Mutating a minibinder against a DUF2110 family protein

The binder covered a surface formed mainly by the target's β-strands and adjoining loops, where valine, isoleucine and leucine lay among charged side chains. The target was a DUF2110 family protein from the TACK group, possibly a single domain of it, and the binder had 87 residues.

Target sequence: MDDKLTDQEVRIIVSKCVRKDAAVLDEISEREKVILYADSLDDLRNLLSSSGVKIISEHPLVKGIVVSGEREKILRLILNDIVKEFDLVRSVRGVEHGGGERSC

Starting binder: SLLYLLKYAKKIFEKYPSPEQREKGEKLIEKKVLEILKEKGIKEENIEILFINPPEDRYPFLYVVIFYEDKDGKENRITFFFPRKKQ

Co-folded model of the target and the binder:
Amino acid sequence: MDDKLTDQEVRIIVSKCVRKDAAVLDEISEREKVILYADSLDDLRNLLSSSGVKIISEHPLVKGIVVSGEREKILRLILNDIVKEFDLVRSVRGVEHGGGERSC
Amino acid sequence: SLLYLLKYAKKIFEKYPSPEQREKGEKLIEKKVLEILKEKGIKEENIEILFINPPEDRYPFLYVVIFYEDKDGKENRITFFFPRKKQ
């Protein structure tokens, strides 16, 4: 199910959560988008290029990149020192008939 | 119509300024965005809205990014920034 995080890893991830809410940790999934913040957008971009996550959009004004991908990959990125903070991004796509197939 | 959307969203975020109220405001903005773009003939499956709420201690705003594909298949991106009300 979930990968097994050590107590230290959990503390690190929670400390980087913008909302200061440990419940966010459980909400990270492939269906959710996450914004990752860094001090250097260039370093963040380089990290993401080999990470296996999808870059949805870059936001230079706030030094953040919105990504989506497997939970384990997202958690590994958050643990990386380049990523200083993260948050879930509420994303809405149109009508969700049956949910899964978004070929349009 | 897009100017109307900006004014509407500004009023919504002013009416629902707290973190606890923010999701309610976002849902109202979501509904209005979909309504206006559908009136312009944009299919709902071709619309995506992101609500971004940067760290409040460093950024005095939140913003909404709207991606949509128009009838000609052209991709469009609209970004609105809204100052946070400190309460």

All structures and effects on binding were computed, and none was measured. Each variant was built on and compared with the template, the best design up to that point. Mutations always refer to the binder.

E45R was computed to be neutral. The loop glutamate had only grazed target G94, and arginine made similarly faint contact with target R93, G94 and E96. Binder I47 gained a backbone hydrogen bond to target G94, but the mutation was not kept.

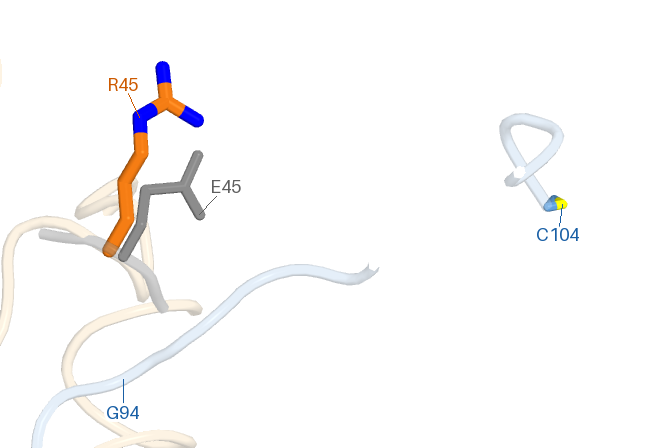
E45R near target G94 and C104, with the old side chain gray, the new one orange and target residues blue. The close-ups each come from a single predicted structure, whose polar contacts are dashed; the text follows the consensus of the predictions, so the two can differ.

R58G gave a predicted loss. This loop arginine had formed a salt bridge with target E85, whereas glycine made no lasting contact, and binder F61 also left target L61. Losing the charge pair probably contributed, as might the flexibility that glycine brings to a loop.

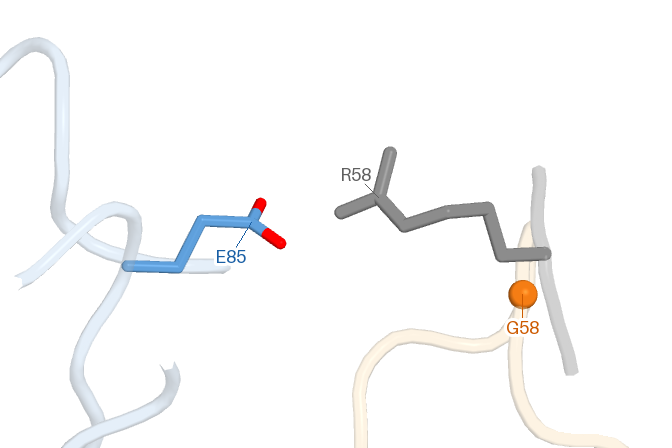
R58G shown with target E85.

K27Y+N53R left predicted binding about the same and was set aside. In the second helix, lysine had brushed target R90, and tyrosine made no stable contact. At loop position 53, arginine only skimmed target V18, Y37 and D87, as asparagine had.

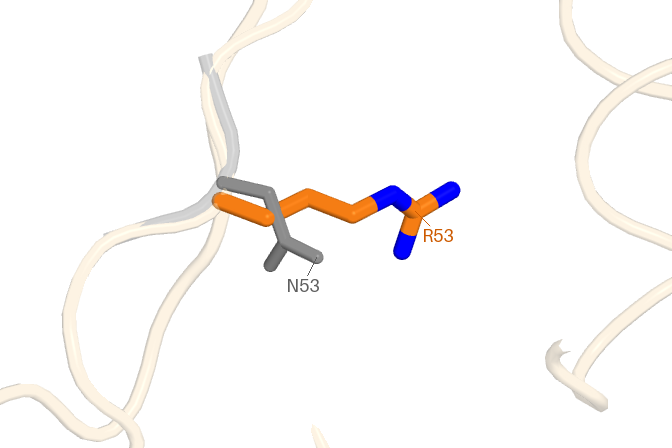
N53R, with no target residue near enough to be drawn.

K27R+L50I+F61V was computed to be unfavorable. Arginine 27 brought positive charge close to target R90. On the first strand, isoleucine 50 kept leucine's contact with target V89 but lost S91, and on the second, valine 61 no longer reached target L61 and V62 as phenylalanine had. Repulsion and thinner packing were both plausible causes.

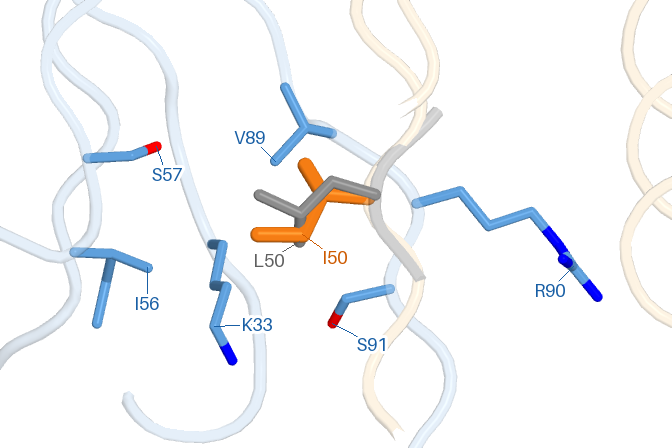
L50I among target K33, S57, V89, R90 and S91.

P17V+L34K+R77E produced a predicted gain and became the template. Positions 17 and 34 had no lasting target contact before or after, and third-strand position 77 merely shifted its light contact from target E58 and H59 to S57 and H59. Elsewhere, the first helix settled onto the target, with binder Y4 against V92 and binder L5 against V92 and R93, while binder E30, I52 and F61 lost some packing. The benefit may have been indirect and could not be assigned to one mutation.

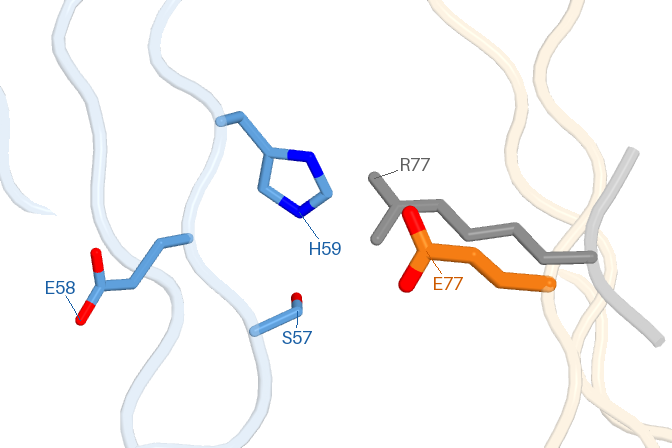
R77E beside target S57, E58 and H59.

For L50M+P55D+F81M, the prediction was a loss. Methionine 50 traded target K33 for V66, and methionine 81 retained the contact with target L61. The loop proline at 55 had rested against target V18, Y37 and E85, and aspartate replaced that packing with a negative charge near E85. This mismatch was a likely cause, although it was not tested alone.

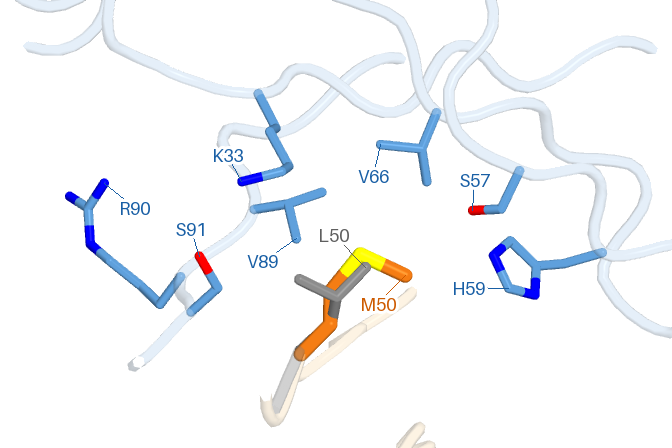
L50M surrounded by target K33, H59, V66, V89 and S91.

L5K+F67L made no clear difference to predicted binding and was not retained. Lysine 5 still lay against target V92 and R93, presumably through its hydrocarbon stem, but lost G94. Second-strand leucine 67 gave up phenylalanine's contact with target S57. Backbone hydrogen bonds to target G94 disappeared, perhaps offset by new contacts from binder R58 to target Y37 and A38.

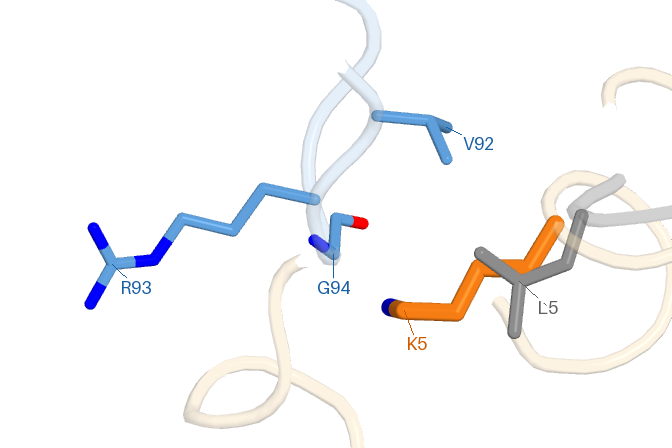
L5K next to target V92, R93 and G94.

Y4N+Y16E+P55V was unfavorable in the calculation. Tyrosine 4 had covered target V92, tyrosine 16 had grazed target R90, and proline 55 had sat against target V18, Y37 and E85. None of the replacements held a contact, and the binder shifted, drawing its L5 off the target. Removing ring side chains at separate sites probably loosened its seating.

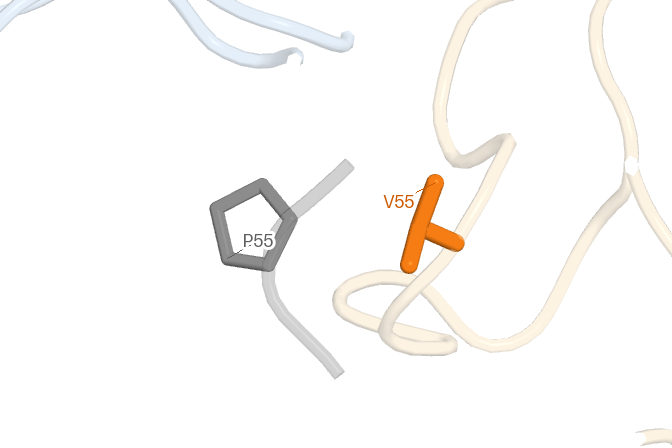
P55V, with the old binder overlaid on the new pose and no target residue near enough to be drawn.

L50E alone brought a predicted loss. Leucine had nestled against target K33, V89 and S91. Glutamate kept only V89 of these and hydrogen-bonded to target S57 and H59, while binder Y4 and L5 came away from target V92. The new bonds apparently did not repay the lost packing and the cost of drawing a charge out of water.

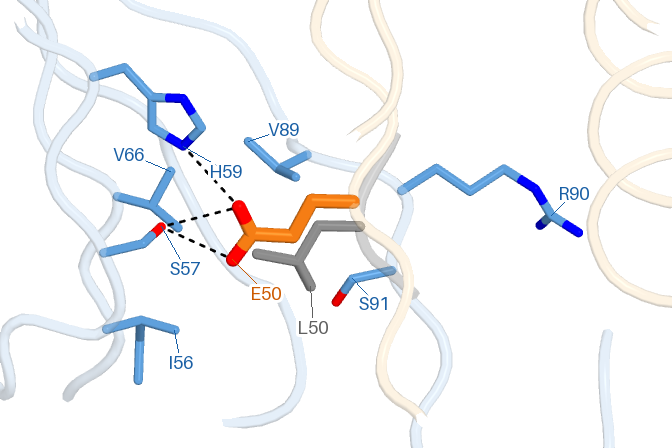
L50E with target S57, H59, V66, V89 and S91.

P55Y was computed to be strongly unfavorable. Tyrosine touched target V18 but lost proline's contacts with Y37 and E85. The binder moved, and its I47 and I49 formed backbone hydrogen bonds with target V92 and R90, a slipped strand pairing. Since aspartate and valine had also failed to reproduce its packing, proline's compact ring and constrained backbone seemed particularly suited to this site.

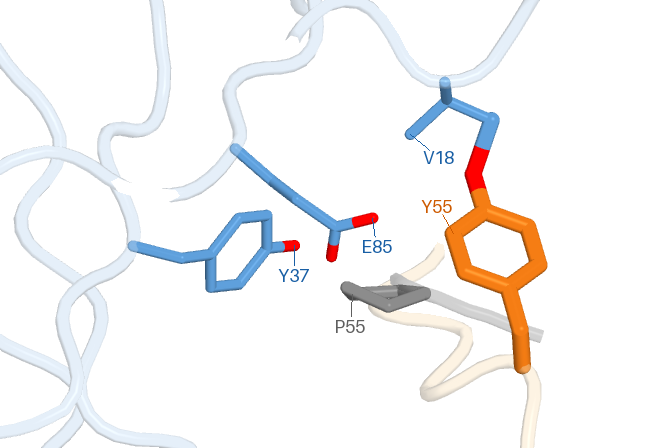
P55Y facing target V18, Y37 and E85.

A predicted loss also followed E48M. This first-strand glutamate had formed salt bridges with target K33 and R93 and a hydrogen bond with S91. Methionine lay against target E32, V89, R90 and S91 instead, and the binder changed position. Nonpolar contact seemed a poor substitute for an acid between basic residues.

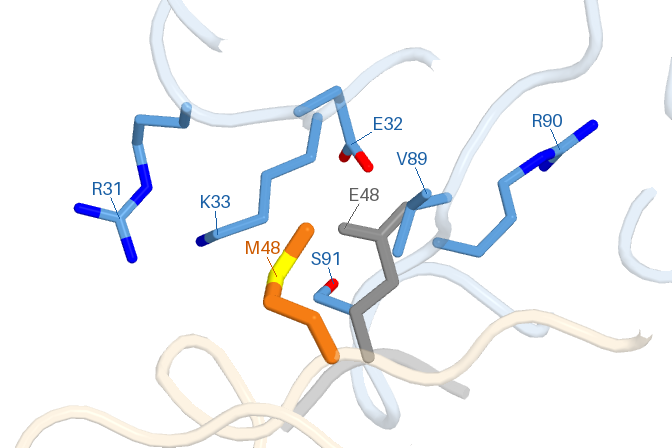
E48M near target E32, K33, V89, R90 and S91, with the old binder overlaid on the new pose.

E45R, tried on the current template, was computed to be favorable and was carried forward. Arginine preserved glutamate's backbone hydrogen bond to target R93, lost the one to G94, and lay along target E96 in a salt bridge. Binder E44 also gained contacts with target G94 and E96. The mutation had been neutral earlier, so the intervening changes had probably positioned this loop where the charges could pair.

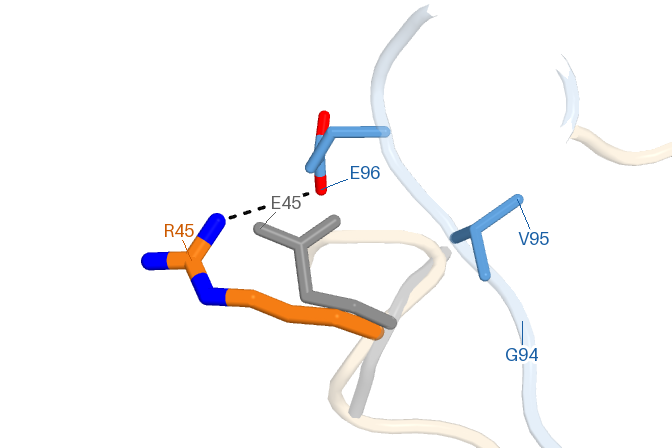
E45R alongside target G94, V95 and E96.

T79E+F81K yielded a predicted gain and joined the template. On the third strand, threonine 79 had made no stable contact, and glutamate just reached target H59. Lysine 81 lay against target L61 as phenylalanine had, and binder V65 gained contact with target H59. These small changes did not clearly explain the gain or show which mutation supplied it.

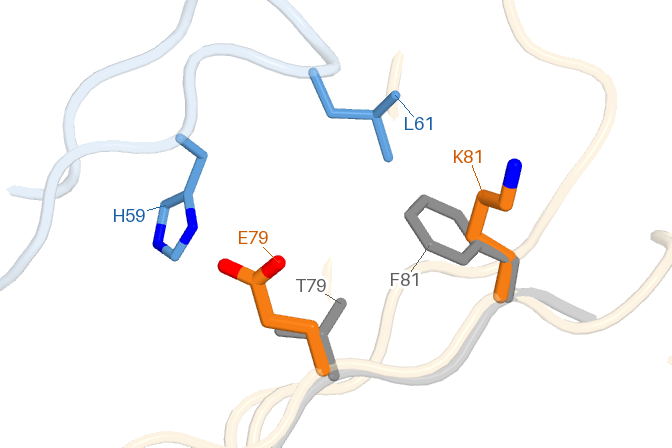
T79E and F81K with target H59 and L61.

I52L+Y63K caused a large predicted loss. First-strand isoleucine 52 had fitted against target I35 and V89, while second-strand tyrosine 63 had hydrogen-bonded to target H59 and covered H59, L61 and V62. The variant could not be placed on the target with confidence, so its new contacts were unknown. Losing the aromatic ring was a plausible cause, but the altered branching at 52 could also have mattered.

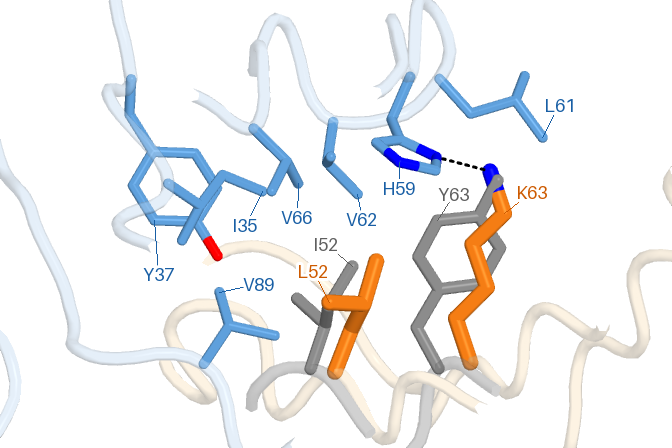
I52L and Y63K with target I35, H59, L61, V62 and V89.

Y8M+L50Y+F51I was highly unfavorable by computation. In the first helix, methionine 8 kept tyrosine's contact with target V92 but lacked the hydroxyl that had bonded to the backbone of target S91. Tyrosine 50 exchanged target V66 for K33 and hydrogen-bonded to S57. Isoleucine 51 preserved the backbone pairing with target R90 but not phenylalanine's packing against it. Binder Y63 also lost target H59, suggesting that the disturbance had spread.

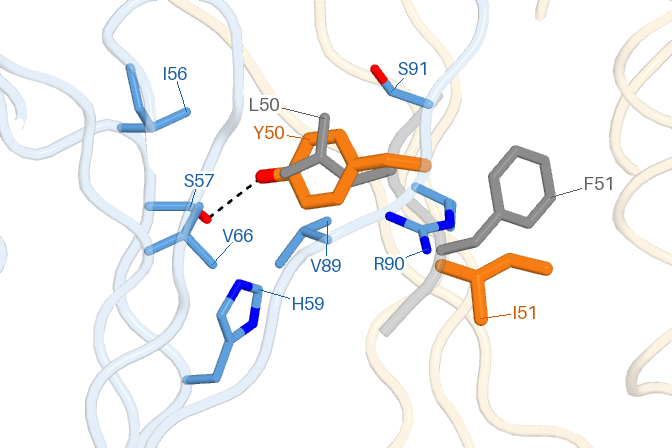
L50Y and F51I near target S57, V66, V89, R90 and S91.

With R45E+V65A, the predicted loss was large. Restoring glutamate at 45 removed the salt bridge to target E96 and the backbone bond to R93, leaving contact with V95. Second-strand alanine 65 scarcely reached target H59, which valine had covered, and binder Y63 lost its hydrogen bond to target H59 and its packing with L61 and V62. Both regions appeared to have weakened.

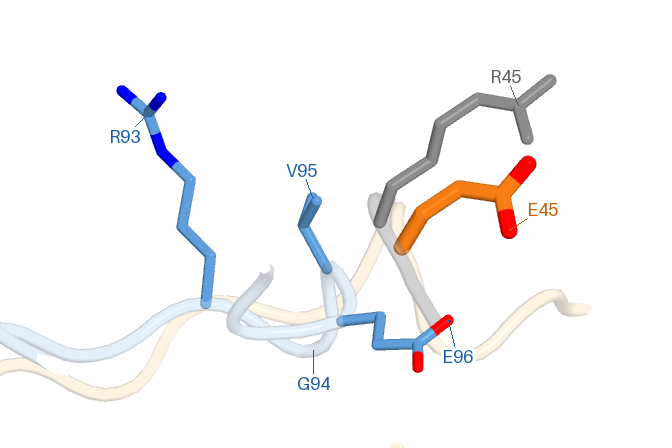
R45E beside target R93, G94, V95 and E96.

L5F+I47H+F51M was likewise computed to be strongly unfavorable. Phenylalanine 5 retained target V92 but lost leucine's contacts with R93 and G94. First-strand histidine 47 kept the backbone bond to target G94 and added packing there. Methionine 51, like isoleucine before it, held the backbone bond to target R90 without covering that residue. An aromatic ring at 51 may therefore have mattered, although neither replacement was tested alone.

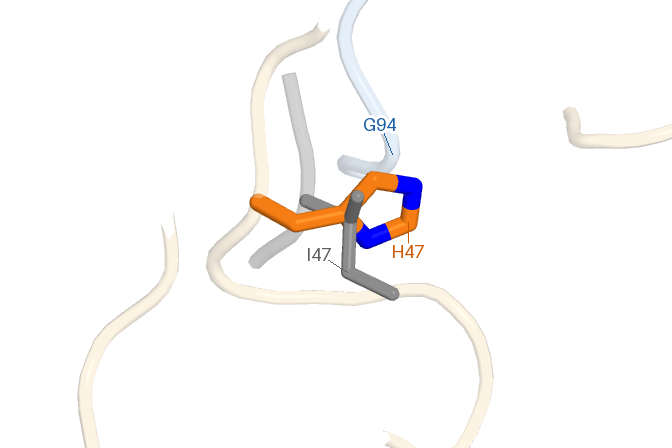
I47H next to target G94.

I49V+Y59M resulted in a large predicted loss. First-strand valine 49 maintained isoleucine's backbone pairing with target V92, and loop methionine 59 touched target V62 as tyrosine had. The mutated residues' own contacts thus did not explain the result. Binder L5 lost target R93 and G94, and binder Y8 lost packing with target S91, hinting at an indirect effect on the first helix.

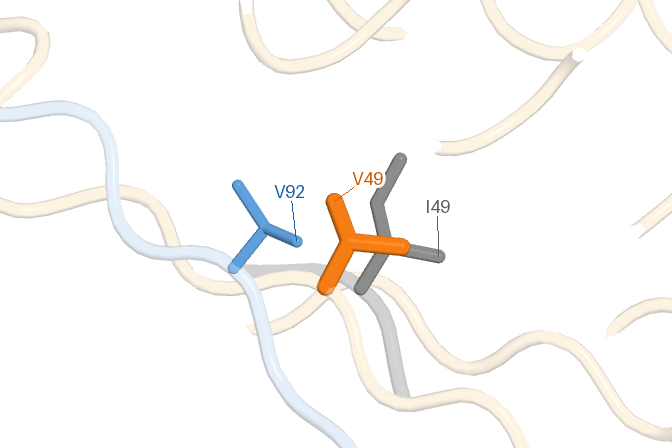
I49V opposite target V92.

The best design overall carried P17V+L34K+E45R+R77E+T79E+F81K. It had a confidently modelled interface and a large predicted gain over the starting binder.

Final binder: SLLYLLKYAKKIFEKYVSPEQREKGEKLIEKKVKEILKEKGIKERNIEILFINPPEDRYPFLYVVIFYEDKDGKENEIEFKFPRKKQ

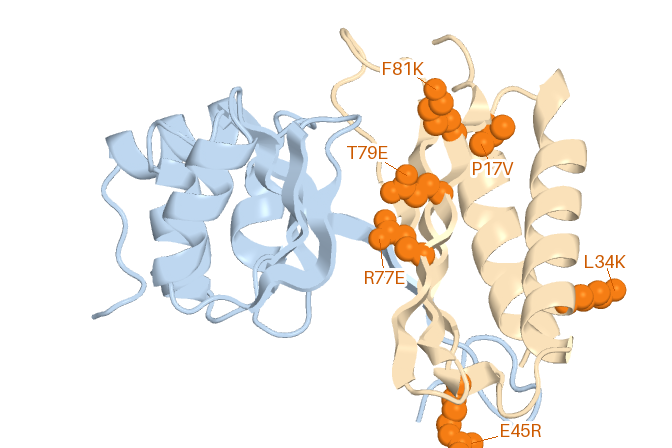
The final complex, with the target pale blue, the binder pale orange and side chains that differ from the start as orange spheres.

For this target, the predictions favored a binder strand paired through the backbones of I47, I49 and F51 with target G94, V92 and R90. Single mutations supported leucine at binder position 50 against target V89 and S91, and proline at 55 against target V18, Y37 and E85. They also supported complementary charges: binder E48 with target K33 and R93, binder R58 with target E85 and, in the later template, binder R45 with target E96.

Combined mutations suggested, less firmly, keeping binder Y4, L5 and Y8 over target V92, an aromatic ring at 51 against target R90, and isoleucine at 52 against target I35 and V89. Near target H59, they pointed to tyrosine at binder position 63 and valine at 65, while lysine served at 81 against target L61. The predictions disfavored an acid at 50 or 55, a bulky ring at 55, removal of the paired charges, and changes that loosened the first helix or shifted the strand pairing.